# Mutating an antibody Fv against Sm protein F

The target was Sm protein F from Fungi incertae sedis: MAGGIVAINPKPFLESNKGKALLVKLKWGQEYKGLLQSFDSYMNILLANAEEYMDGNSCGMLGEVLIRCNNVLYIREIDENLMEE

The starting Fv, numbered sequentially along each chain, was: VH: DVQLQESGPSLVKPSQTLSLTCSVTGDPRSTRALSWIRKFPGNRLEYMGYVTYKGRTNYNPSLKSRISITRDTSKNQYYLDLNSVTTEDTATYYCANRSLDYWGQGTLVTVSA VL: DIVLTQSPATLSVTPGNSVSLSCRASQSIGDLLHWYQQKSHESPRLLIKFADKLVSGIPSRFSGSGSGTDFTLSINSVETEDFGMYFCQQLVNNPRTFGGGTKLEIK

Here is the predicted structure of the unmutated complex.
Amino acid sequence: MAGGIVAINPKPFLESNKGKALLVKLKWGQEYKGLLQSFDSYMNILLANAEEYMDGNSCGMLGEVLIRCNNVLYIREIDENLMEE
Amino acid sequence: DVQLQESGPSLVKPSQTLSLTCSVTGDPRSTRALSWIRKFPGNRLEYMGYVTYKGRTNYNPSLKSRISITRDTSKNQYYLDLNSVTTEDTATYYCANRSLDYWGQGTLVTVSA
Amino acid sequence: DIVLTQSPATLSVTPGNSVSLSCRASQSIGDLLHWYQQKSHESPRLLIKFADKLVSGIPSRFSGSGSGTDFTLSINSVETEDFGMYFCQQLVNNPRTFGGGTKLEIK
């Protein structure tokens, strides 16, 4: 799925976005928006201050969320001030 | 450039509602979610909460029963209401965007009989 | 709530000397910590994002370090305009709590 995947190596993308707000879209439809706190060598992602979205609607604040890499459809950078867009 | 400015009364009596306005000029994208923060005498800062562009709020649990943060998108203004104030609510009140890189100048509110 | 403890409460320094200010979190917060400066009669100003990322326009004599629970703000060769309050803030959980502050004053 070349068109639906970040074109660069995911590790440099995550390292360049450490501490920035991300949207993580799961294969199952959930989206998580939060601050990139850390990630491991398997590309599992820890988000802080995270909020869950389904179909564009907030499902609530979750705080810290660990996301397993095999559940991820795509990741993109977002602006914390614009999370509802 | 983004500018934020707080306005409202400088003196409020105990048991009344403290009401402040934050007026925003400049780039509205940087301020689509807006926070209120206060600084007490003795230099302690307290994050009070925020409101988003769509009107969703997130409040400090210690204030949840007394606080209301709202927005008028047509005026690009944000409002803080704090009910049932006491002298312990005397502080300088700031508005800031959610990422806290833009702050208003602050307004001192004294709660006194 | 995540508690941030700043030390010392007051730090007296002669301009030209270097100082380090401490912020300790009650639990690990990774590098999700900001540093602010507040001079007398001014609003807080963001200095350092995410423990060590200097904000554009902030003098390079400021730097941040640390992760997890222990964080340091360093000022190399303090200048007279640097006196004032310094606060840390955690970004992991609501409320996004602030530390109690360190007052930097002239010796």
């Amino acid at each position: 799925m070349a068109g639906g995947i970040v074109a660069i190596n995911p590790k440099p993308f995550l390292e360049s976005n450490k501490g920035k707000a991300l949207l993580v879209k799961l294969k199952w439809g959930q989206e998580y928006k939060g601050l990139l706190q850390s990630f491991d060598s398997y590309m599992n992602i820890l988000l802080a201050n995270a909020e869950e979205y389904m179909d564009g609607n907030s499902c609530g604040m979750l705080g810290e969320v660990l996301i397993r890499c095999n559940n991820v459809l795509y990741i993109r950078e977002i602006d914390e001030n614009l999370m509802e867009e | 450039d983004v500018q934020l400015q707080e306005s409202g009364p400088s003196l409020v009596k105990p048991s009344q509602t403290l009401s402040l306005t934050c007026s925003v000029t400049g780039d509205p994208r940087s301020t689509r979610a807006l926070s209120w923060i206060r600084k007490f005498p003795g230099n302690r800062l307290e994050y009070m909460g925020y409101v988003t562009y769509k009107g969703r709020t997130n409040y400090n649990p210690s204030l949840k029963s007394r606080i209301s943060i709202t927005r008028d998108t047509s005026k690009n203004q944000y409002y803080l209401d704090l009910n049932s104030v006491t002298t312990e609510d005397t502080a300088t009140y700031y508005c800031a965007n959610r990422s806290l890189d833009y702050w208003g100048q602050g307004t001192l509110v004294t709660v006194s009989a | 709530d995540i508690v941030l403890t700043q030390s010392p409460a007051t730090l007296s320094v002669t301009p030209g000397n270097s100082v380090s200010l401490s912020c300790r979190a009650s639990q690990s917060i990774g590098d999700l910590l900001h540093w602010y400066q507040q001079k007398s009669h001014e609003s807080p100003r963001l200095l350092i994002k995410f423990a060590d990322k200097l904000v554009s326009g902030i003098p390079s004599r400021f730097s941040g370090s640390g992760s997890g629970t222990d964080f340091t703000l360093s000022i190399n060769s303090v200048e007279t305009e640097d006196f004032g309050m310094y606060f840390c803030q955690q970004l992991v959980n609501n409320p996004r709590t602030f530390g109690g502050g360190t007052k930097l004053e002239i010796k």

Every structure and binding outcome described here was computed, and none was measured.

## 1. Light R96→Y

Light R96, in CDR-L3, formed a hydrogen bond to target N49 and a salt bridge with target E80. Under R96→Y, predicted affinity fell, and the starting design remained the best design so far.

The tyrosine still bonded to N49 and also lay against it, but had no charge to offer E80. A few other contacts lapsed, including that of light L91 with target L35. The added packing probably could not repay the lost ion pair.

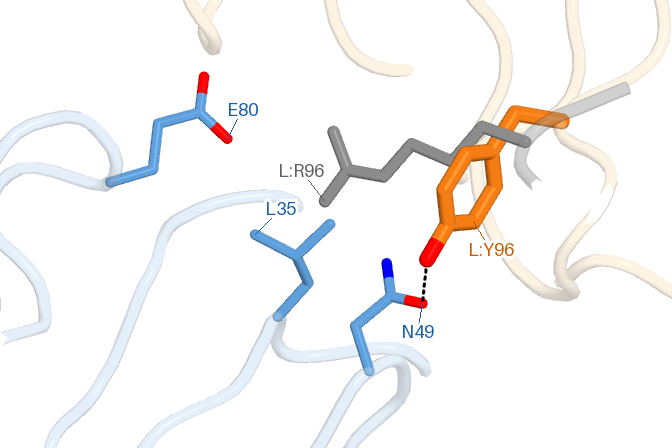
Light R96→Y, with the old side chain in gray, the new one in orange, and target L35, N49 and E80 in blue. In every panel, a dashed line is a polar contact in that particular model; the text goes by what most predictions agree on, which may be fewer bonds.

## 2. Heavy S99→T

Heavy S99, in CDR-H3, bonded to target N81 through both backbone and side chain. Adding S99→T was predicted to tighten binding, and the mutation was carried forward.

The threonine kept the side-chain bond and packed against target E80 and N81. Backbone bonds from heavy positions 98 and 99 to N81 disappeared, while light N94 gained a hydrogen bond to target N49. The extra methyl group probably filled space without sacrificing the useful hydroxyl.

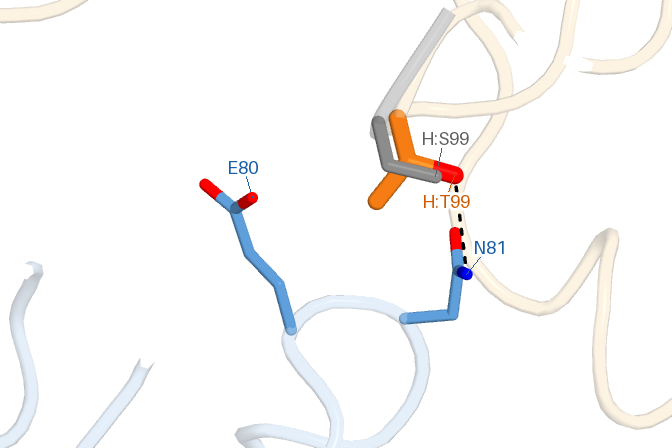
Heavy S99→T beside target E80 and N81.

## 3. Light K53→R

Light K53, in CDR-L2, had no consistent partner on the target. With K53→R, the modelled interface was about as good as that of the best design so far, and the lysine stayed.

The arginine reached the backbone of target K18 with a hydrogen bond, but brought its positive charge close to target K20. Attraction and repulsion may have cancelled.

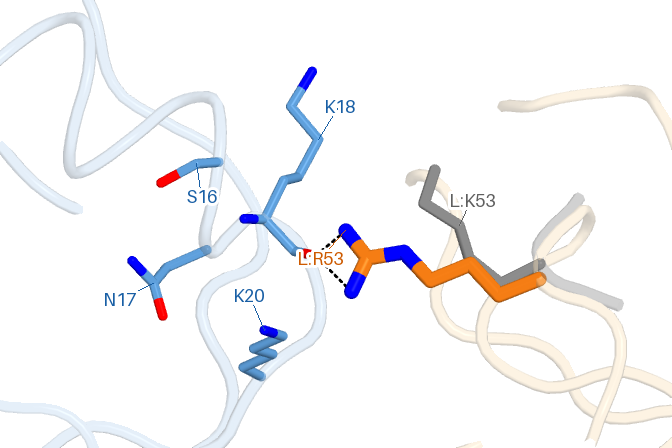
Light K53→R with target S16, N17, K18 and K20.

## 4. Light L32→T and light V92→T

Light L32, in CDR-L1, rested against target G19, L35 and Q37. Light V92, in CDR-L3, touched target A48 and E64 and shared a backbone hydrogen bond with target N49. Under the two threonine mutations, computed affinity dropped sharply, and neither was kept.

The variant could not be placed reliably on the target, so its contacts were unknown. A shorter, more polar residue may have covered target L35 poorly, although the two mutations were not tested separately.

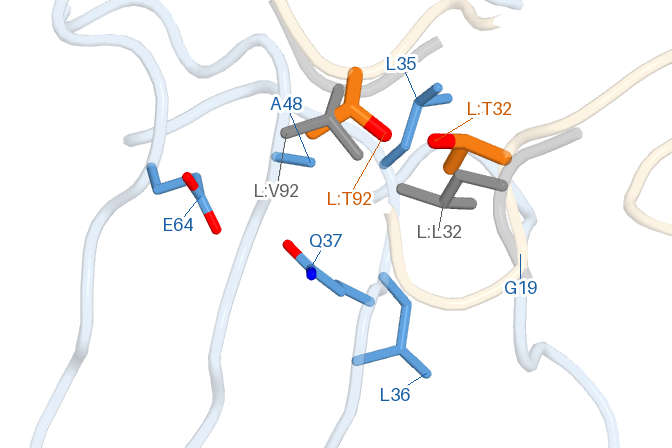
Light L32→T and V92→T, laid onto the earlier design's pose, with target G19, L35, Q37, A48 and E64.

## 5. Light L91→N

Light L91, in CDR-L3, made a nonpolar contact with target L35. Introducing L91→N was expected to weaken binding, and the leucine was retained.

The asparagine left L35 and bonded to target E80 instead. Heavy R98 gained a salt bridge with target E84, while heavy T52 and K54 lost their hydrogen bonds to that residue. The new polar contacts apparently did not make up for those bonds and the leucine-to-leucine packing.

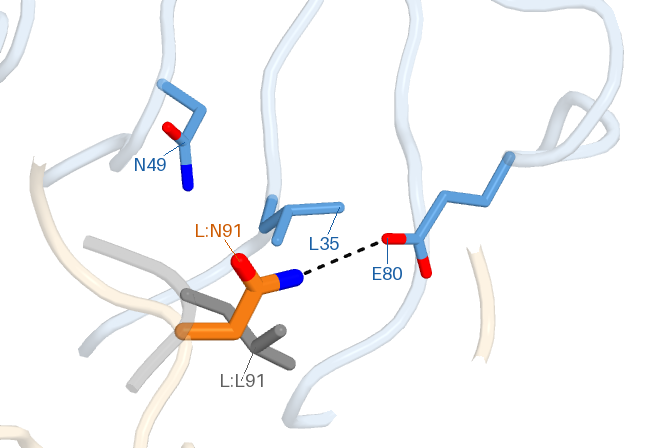
Light L91→N near target L35, N49 and E80.

## 6. Heavy R29→Y

Heavy R29, in CDR-H1, lay against target L82 and formed a salt bridge with target E85. The interface with R29→Y was predicted to be far worse than that of the best design so far, and the mutation was dropped.

The tyrosine preserved the L82 contact but not the salt bridge. Positive charge probably suited the target's acidic C-terminal tail, although the rigid ring may also have fitted less well than a flexible chain.

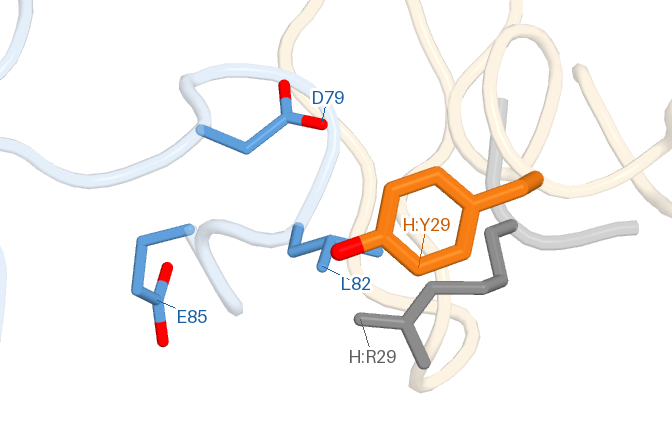
Heavy R29→Y with target D79, L82 and E85.

## 7. Heavy R98→K and light I29→S

Heavy R98, in CDR-H3, packed against target E80 and paired with its charge, while light I29, in CDR-L1, only grazed target Q37. Under R98→K and I29→S, predicted affinity moved downward, and both were set aside.

The lysine kept both E80 interactions, and it and heavy T99 gained backbone bonds to target N81. The serine remained marginal, and light V92 lost contact with target A48. These changes did not readily explain the decline, which could have come from either mutation.

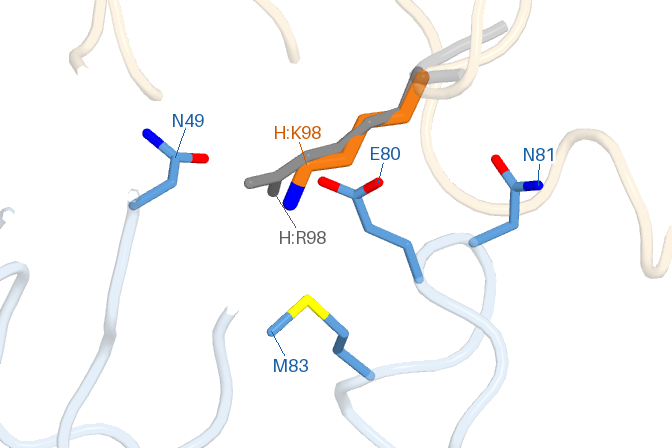
Heavy R98→K among target N49, E80, N81 and M83.

## 8. Heavy Y53→I and light L32→R

Heavy Y53, in CDR-H2, leaned on target E84 and bonded to its backbone, and light L32 covered target G19, L35 and Q37. Adding Y53→I and L32→R was predicted to make binding much weaker, and the pair was discarded.

No dependable binding arrangement emerged. Isoleucine lacks the tyrosine hydroxyl, and the arginine would have put a charge on a partly nonpolar patch near target K18 and K20. Either could have been responsible.

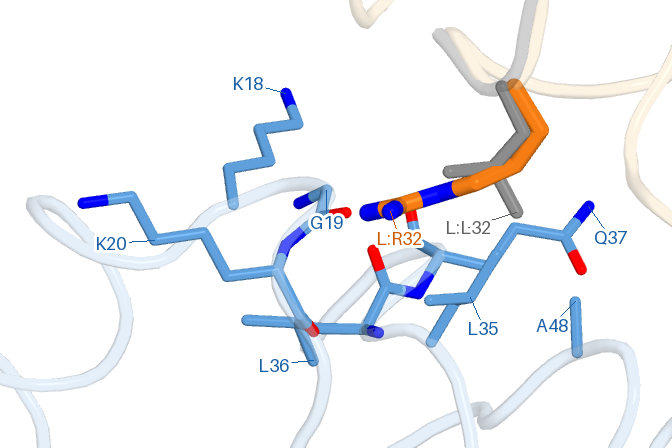
Light L32→R, superposed on the earlier design's pose, with target K18, G19, K20, L35 and Q37.

## 9. Light I29→L and light L32→N

Light I29 sat at the fringe of target Q37, which light L32 contacted along with target G19 and L35. With I29→L and L32→N, the computed interface fell far below that of the best design so far, and neither was adopted.

The model again gave no trustworthy placement. All three variants that made light position 32 polar or charged had this result, which suggested a need for a hydrophobic residue there, though each carried a second mutation.

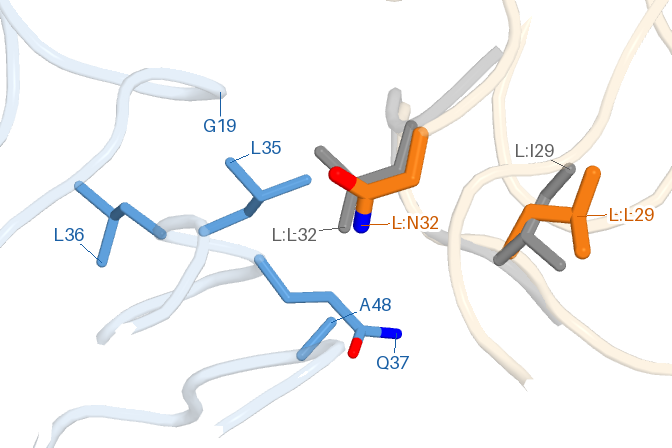
Light I29→L and L32→N, overlaid on the earlier design's pose, with target G19, L35 and Q37.

## 10. Heavy N97→T

Heavy N97, in CDR-H3, made only glancing contact with target N81. Under N97→T, modelled affinity fell steeply, and the asparagine stayed.

The threonine touched N81 just as lightly, so the contacts gave no explanation. A β-branched residue at the base of this short loop might have altered how it presented heavy R98 and T99.

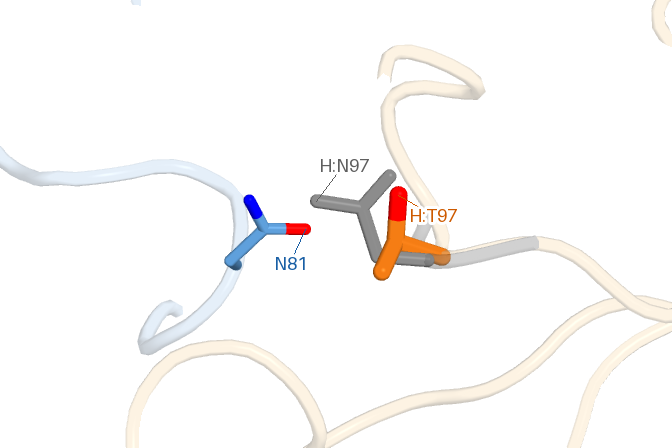
Heavy N97→T beside target N81.

## 11. Light V92→K

Light V92 packed against target A48 and E64, and its backbone bonded to that of target N49. Adding V92→K was expected to strengthen binding, and it joined heavy S99→T in the best design so far.

The lysine kept the backbone bond, gave up the packing and formed no salt bridge. Elsewhere, heavy A33 closed on target N81, and heavy R98 and T99 regained backbone bonds to it, while heavy T99 drew away from target E80 and light L32 from target Q37. The gain may have reflected better seating around N81, or a longer-range attraction to the acidic surface.

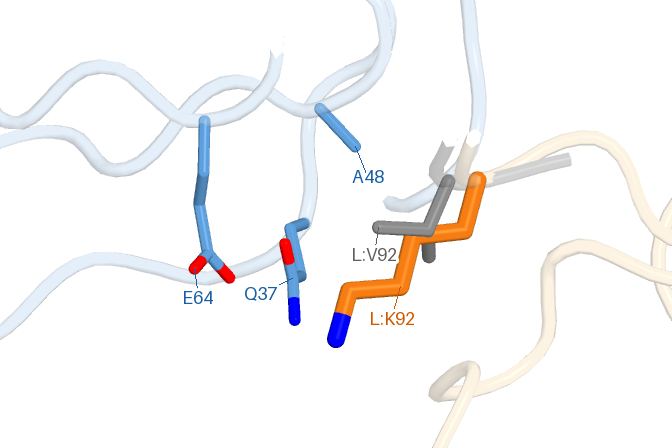
Light V92→K with target Q37, A48 and E64.

## 12. Heavy A33→I and light N93→T

Heavy A33, in CDR-H1, lay against target N81, and light N93, in CDR-L3, just brushed target N49. The interface with A33→I and N93→T was predicted to surpass that of the best design so far, and both were carried forward.

The isoleucine still packed against N81, and the threonine stayed peripheral. Heavy R98 traded its packing on target E80 for a hydrogen bond to target N49, light D31 formed a salt bridge with target K20, and light F50 reached target L35. The bulkier isoleucine may have made a snugger fit, but the credit could not be assigned to either mutation alone.

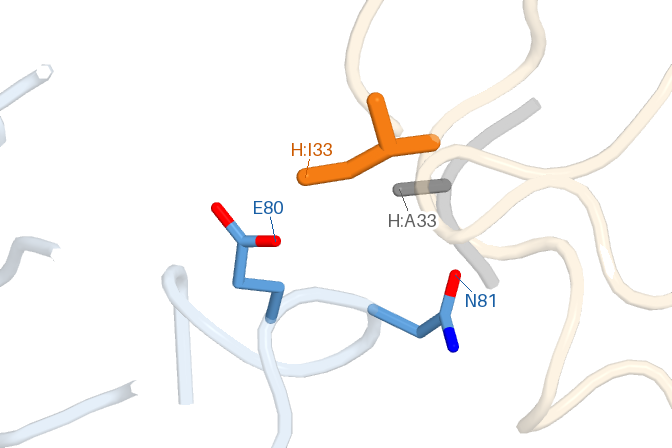
Heavy A33→I next to target E80 and N81.

## 13. Heavy R98→E

Heavy R98 now bonded to target N49 and, through its backbone, to target N81. Under R98→E, predicted affinity plunged, and the arginine was retained.

The position of this variant on the target was too uncertain to read contacts from. Reversing the charge would have placed a carboxylate near target E80, making repulsion a likely cause.

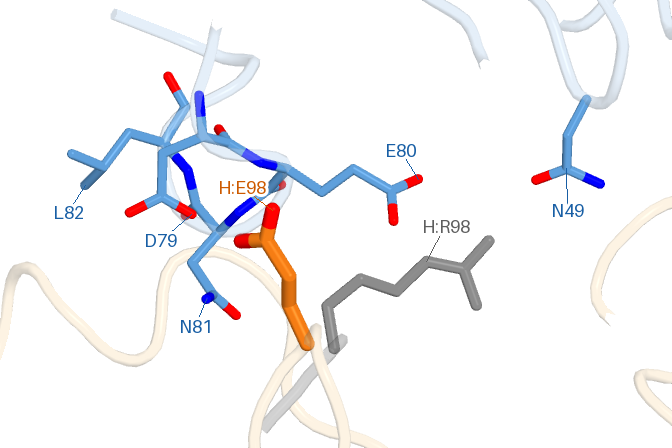
Heavy R98→E, laid onto the earlier design's pose, with target N49, D79, E80 and N81.

## 14. Light N94→D

Light N94, in CDR-L3, made a hydrogen bond to target N49. Introducing N94→D was predicted to leave binding essentially unchanged, and it was not taken up.

The aspartate also bonded to N49. The two side chains are nearly the same shape and both can accept a hydrogen bond, which seemed to matter more here than charge.

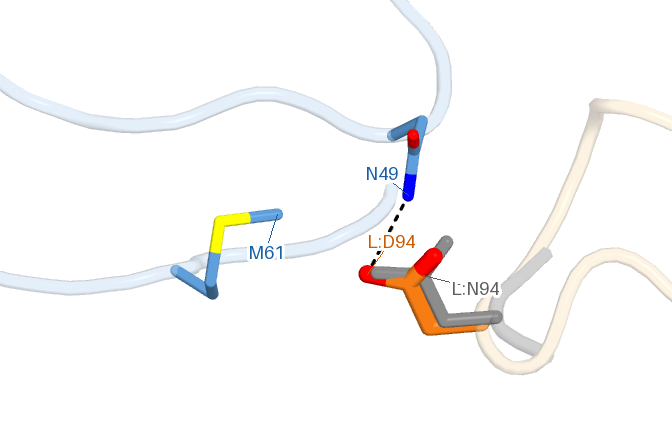
Light N94→D with target N49 and M61.

## 15. Heavy N97→G and light T93→R

Heavy N97 had by now settled against target N81, whereas light T93 scarcely reached target N49. With N97→G and T93→R, the modelled interface was much poorer than that of the best design so far, and both were rejected.

The glycine lost most of the N81 contact, and the arginine found no firm partner. Heavy D101 gained a bond to target N81 and heavy T99 touched target E80, without making up the difference. As in step 10, the loop may have depended on its asparagine, although the arginine could also have contributed.

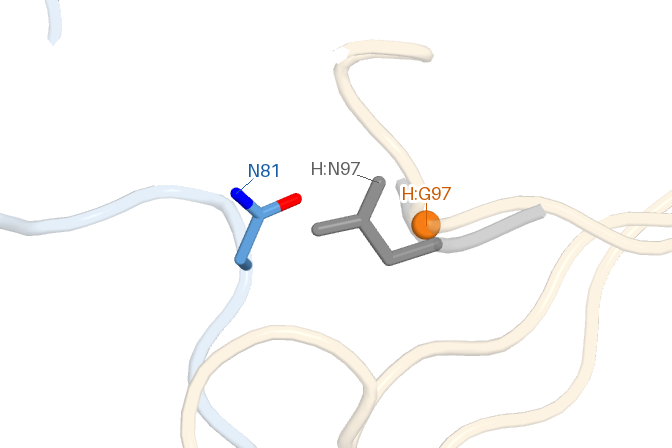
Heavy N97→G beside target N81.

## 16. Heavy R56→N and light R96→K

Heavy R56, in CDR-H2, formed salt bridges with target E51 and E84 and hydrogen bonds to target Y53 and S58. Light R96 linked target N49 and E80. Under R56→N and R96→K, computed affinity declined greatly, and both arginines stayed.

No reliable complex was obtained. A short, neutral asparagine could hardly have spanned the two glutamates, and lysine offers fewer hydrogen-bonding directions than arginine. Their shares of the loss were unresolved.

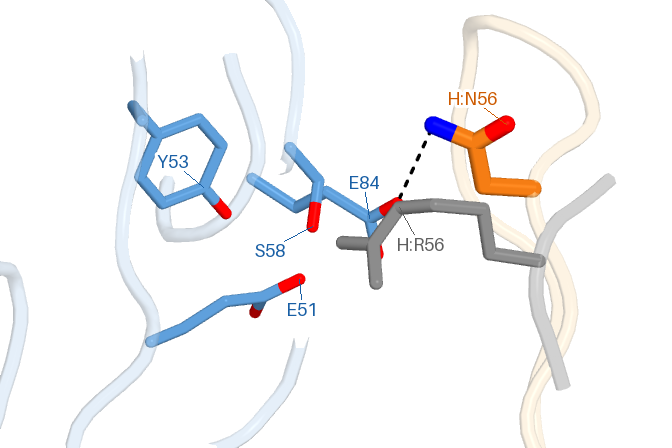
Heavy R56→N, superposed on the earlier design's pose, with target E51, Y53, S58 and E84.

## 17. Light N94→M

Light N94 still held its hydrogen bond to target N49. Adding N94→M was expected to weaken binding considerably, and the mutation was left out.

The methionine only skimmed N49. Heavy R98 also lost its bond to that residue, heavy N97 came away from target N81, and light L91 from target L35. Together with the tolerated aspartate, this suggested that the position needed a small hydrogen-bonding side chain.

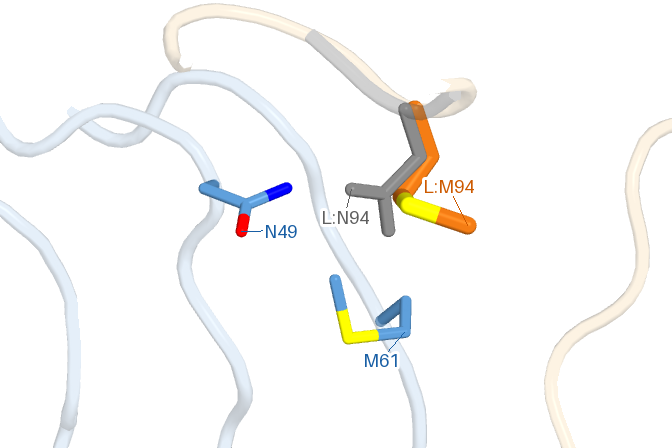
Light N94→M near target N49 and M61.

## 18. Light D31→S and light R96→K

Light D31, in CDR-L1, paired with target K20, and light R96 engaged target N49 and E80. The interface with D31→S and R96→K was predicted to be far inferior to that of the best design so far, and neither was kept.

The serine had no lasting contact, and the lysine held the E80 salt bridge but not the N49 bond. Heavy R98 returned to target E80 and light K92 met target E64, but light F50 and L91 both left target L35. Losing two polar links and that packing probably explained the result, though neither mutation was isolated.

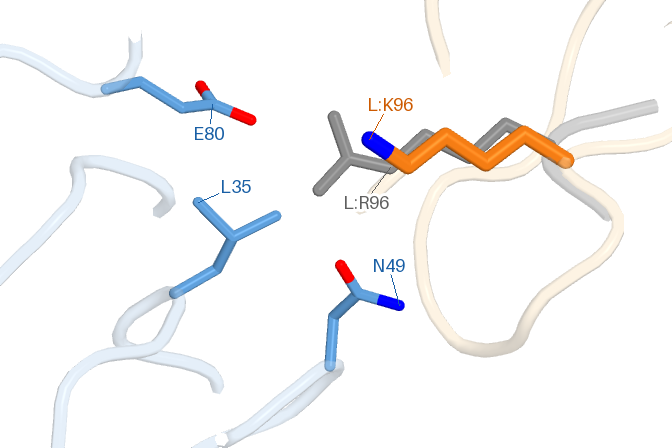
Light R96→K with target L35, N49 and E80.

## The final design and what the target favored

The best design overall came from step 12 and carried heavy A33→I, heavy S99→T, light V92→K and light N93→T. It was predicted to bind far better than the starting design, with a confidently modelled interface.

Its sequence was: VH: DVQLQESGPSLVKPSQTLSLTCSVTGDPRSTRILSWIRKFPGNRLEYMGYVTYKGRTNYNPSLKSRISITRDTSKNQYYLDLNSVTTEDTATYYCANRTLDYWGQGTLVTVSA VL: DIVLTQSPATLSVTPGNSVSLSCRASQSIGDLLHWYQQKSHESPRLLIKFADKLVSGIPSRFSGSGSGTDFTLSINSVETEDFGMYFCQQLKTNPRTFGGGTKLEIK

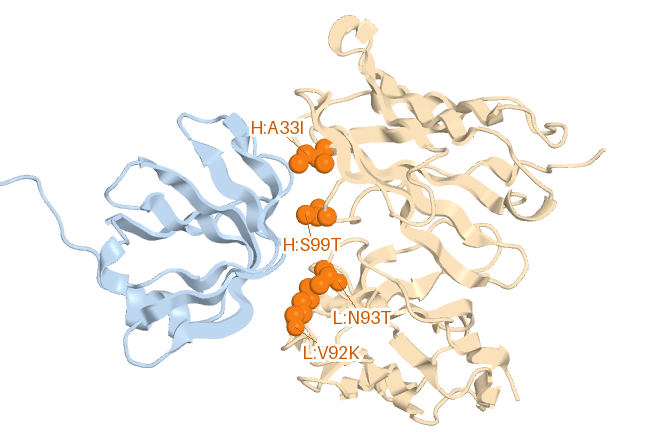
The whole final complex, with the target in pale blue, the binder in pale orange and side chains that differ from the start as orange spheres.

The predictions favored arginines facing the target's acidic surface: heavy R56 between target E51 and E84, light R96 and heavy R98 around target N49 and E80, and heavy R29 against target L82, although its salt bridge to target E85 did not persist in the final model. Heavy R32 also met target L82, heavy T52 and K54 held target E84, and light D31 supplied a negative charge for target K20.

Around target N81, they favored threonine at heavy 99 and asparagine at heavy 97, with isoleucine at heavy 33 supported only in combination with light T93. Target L35 was best covered by hydrophobic light L32, F50 and L91. Near target N49, light 94 accepted asparagine or aspartate, and light 92 did better with lysine than valine.

On the evidence of single mutations, the changes to avoid were an acid at heavy 98, tyrosine at heavy 29 or light 96, threonine at heavy 97, asparagine at light 91 and methionine at light 94. Paired mutations argued, less certainly, against polar residues at light 32 and against replacing the interface arginines, even with lysine.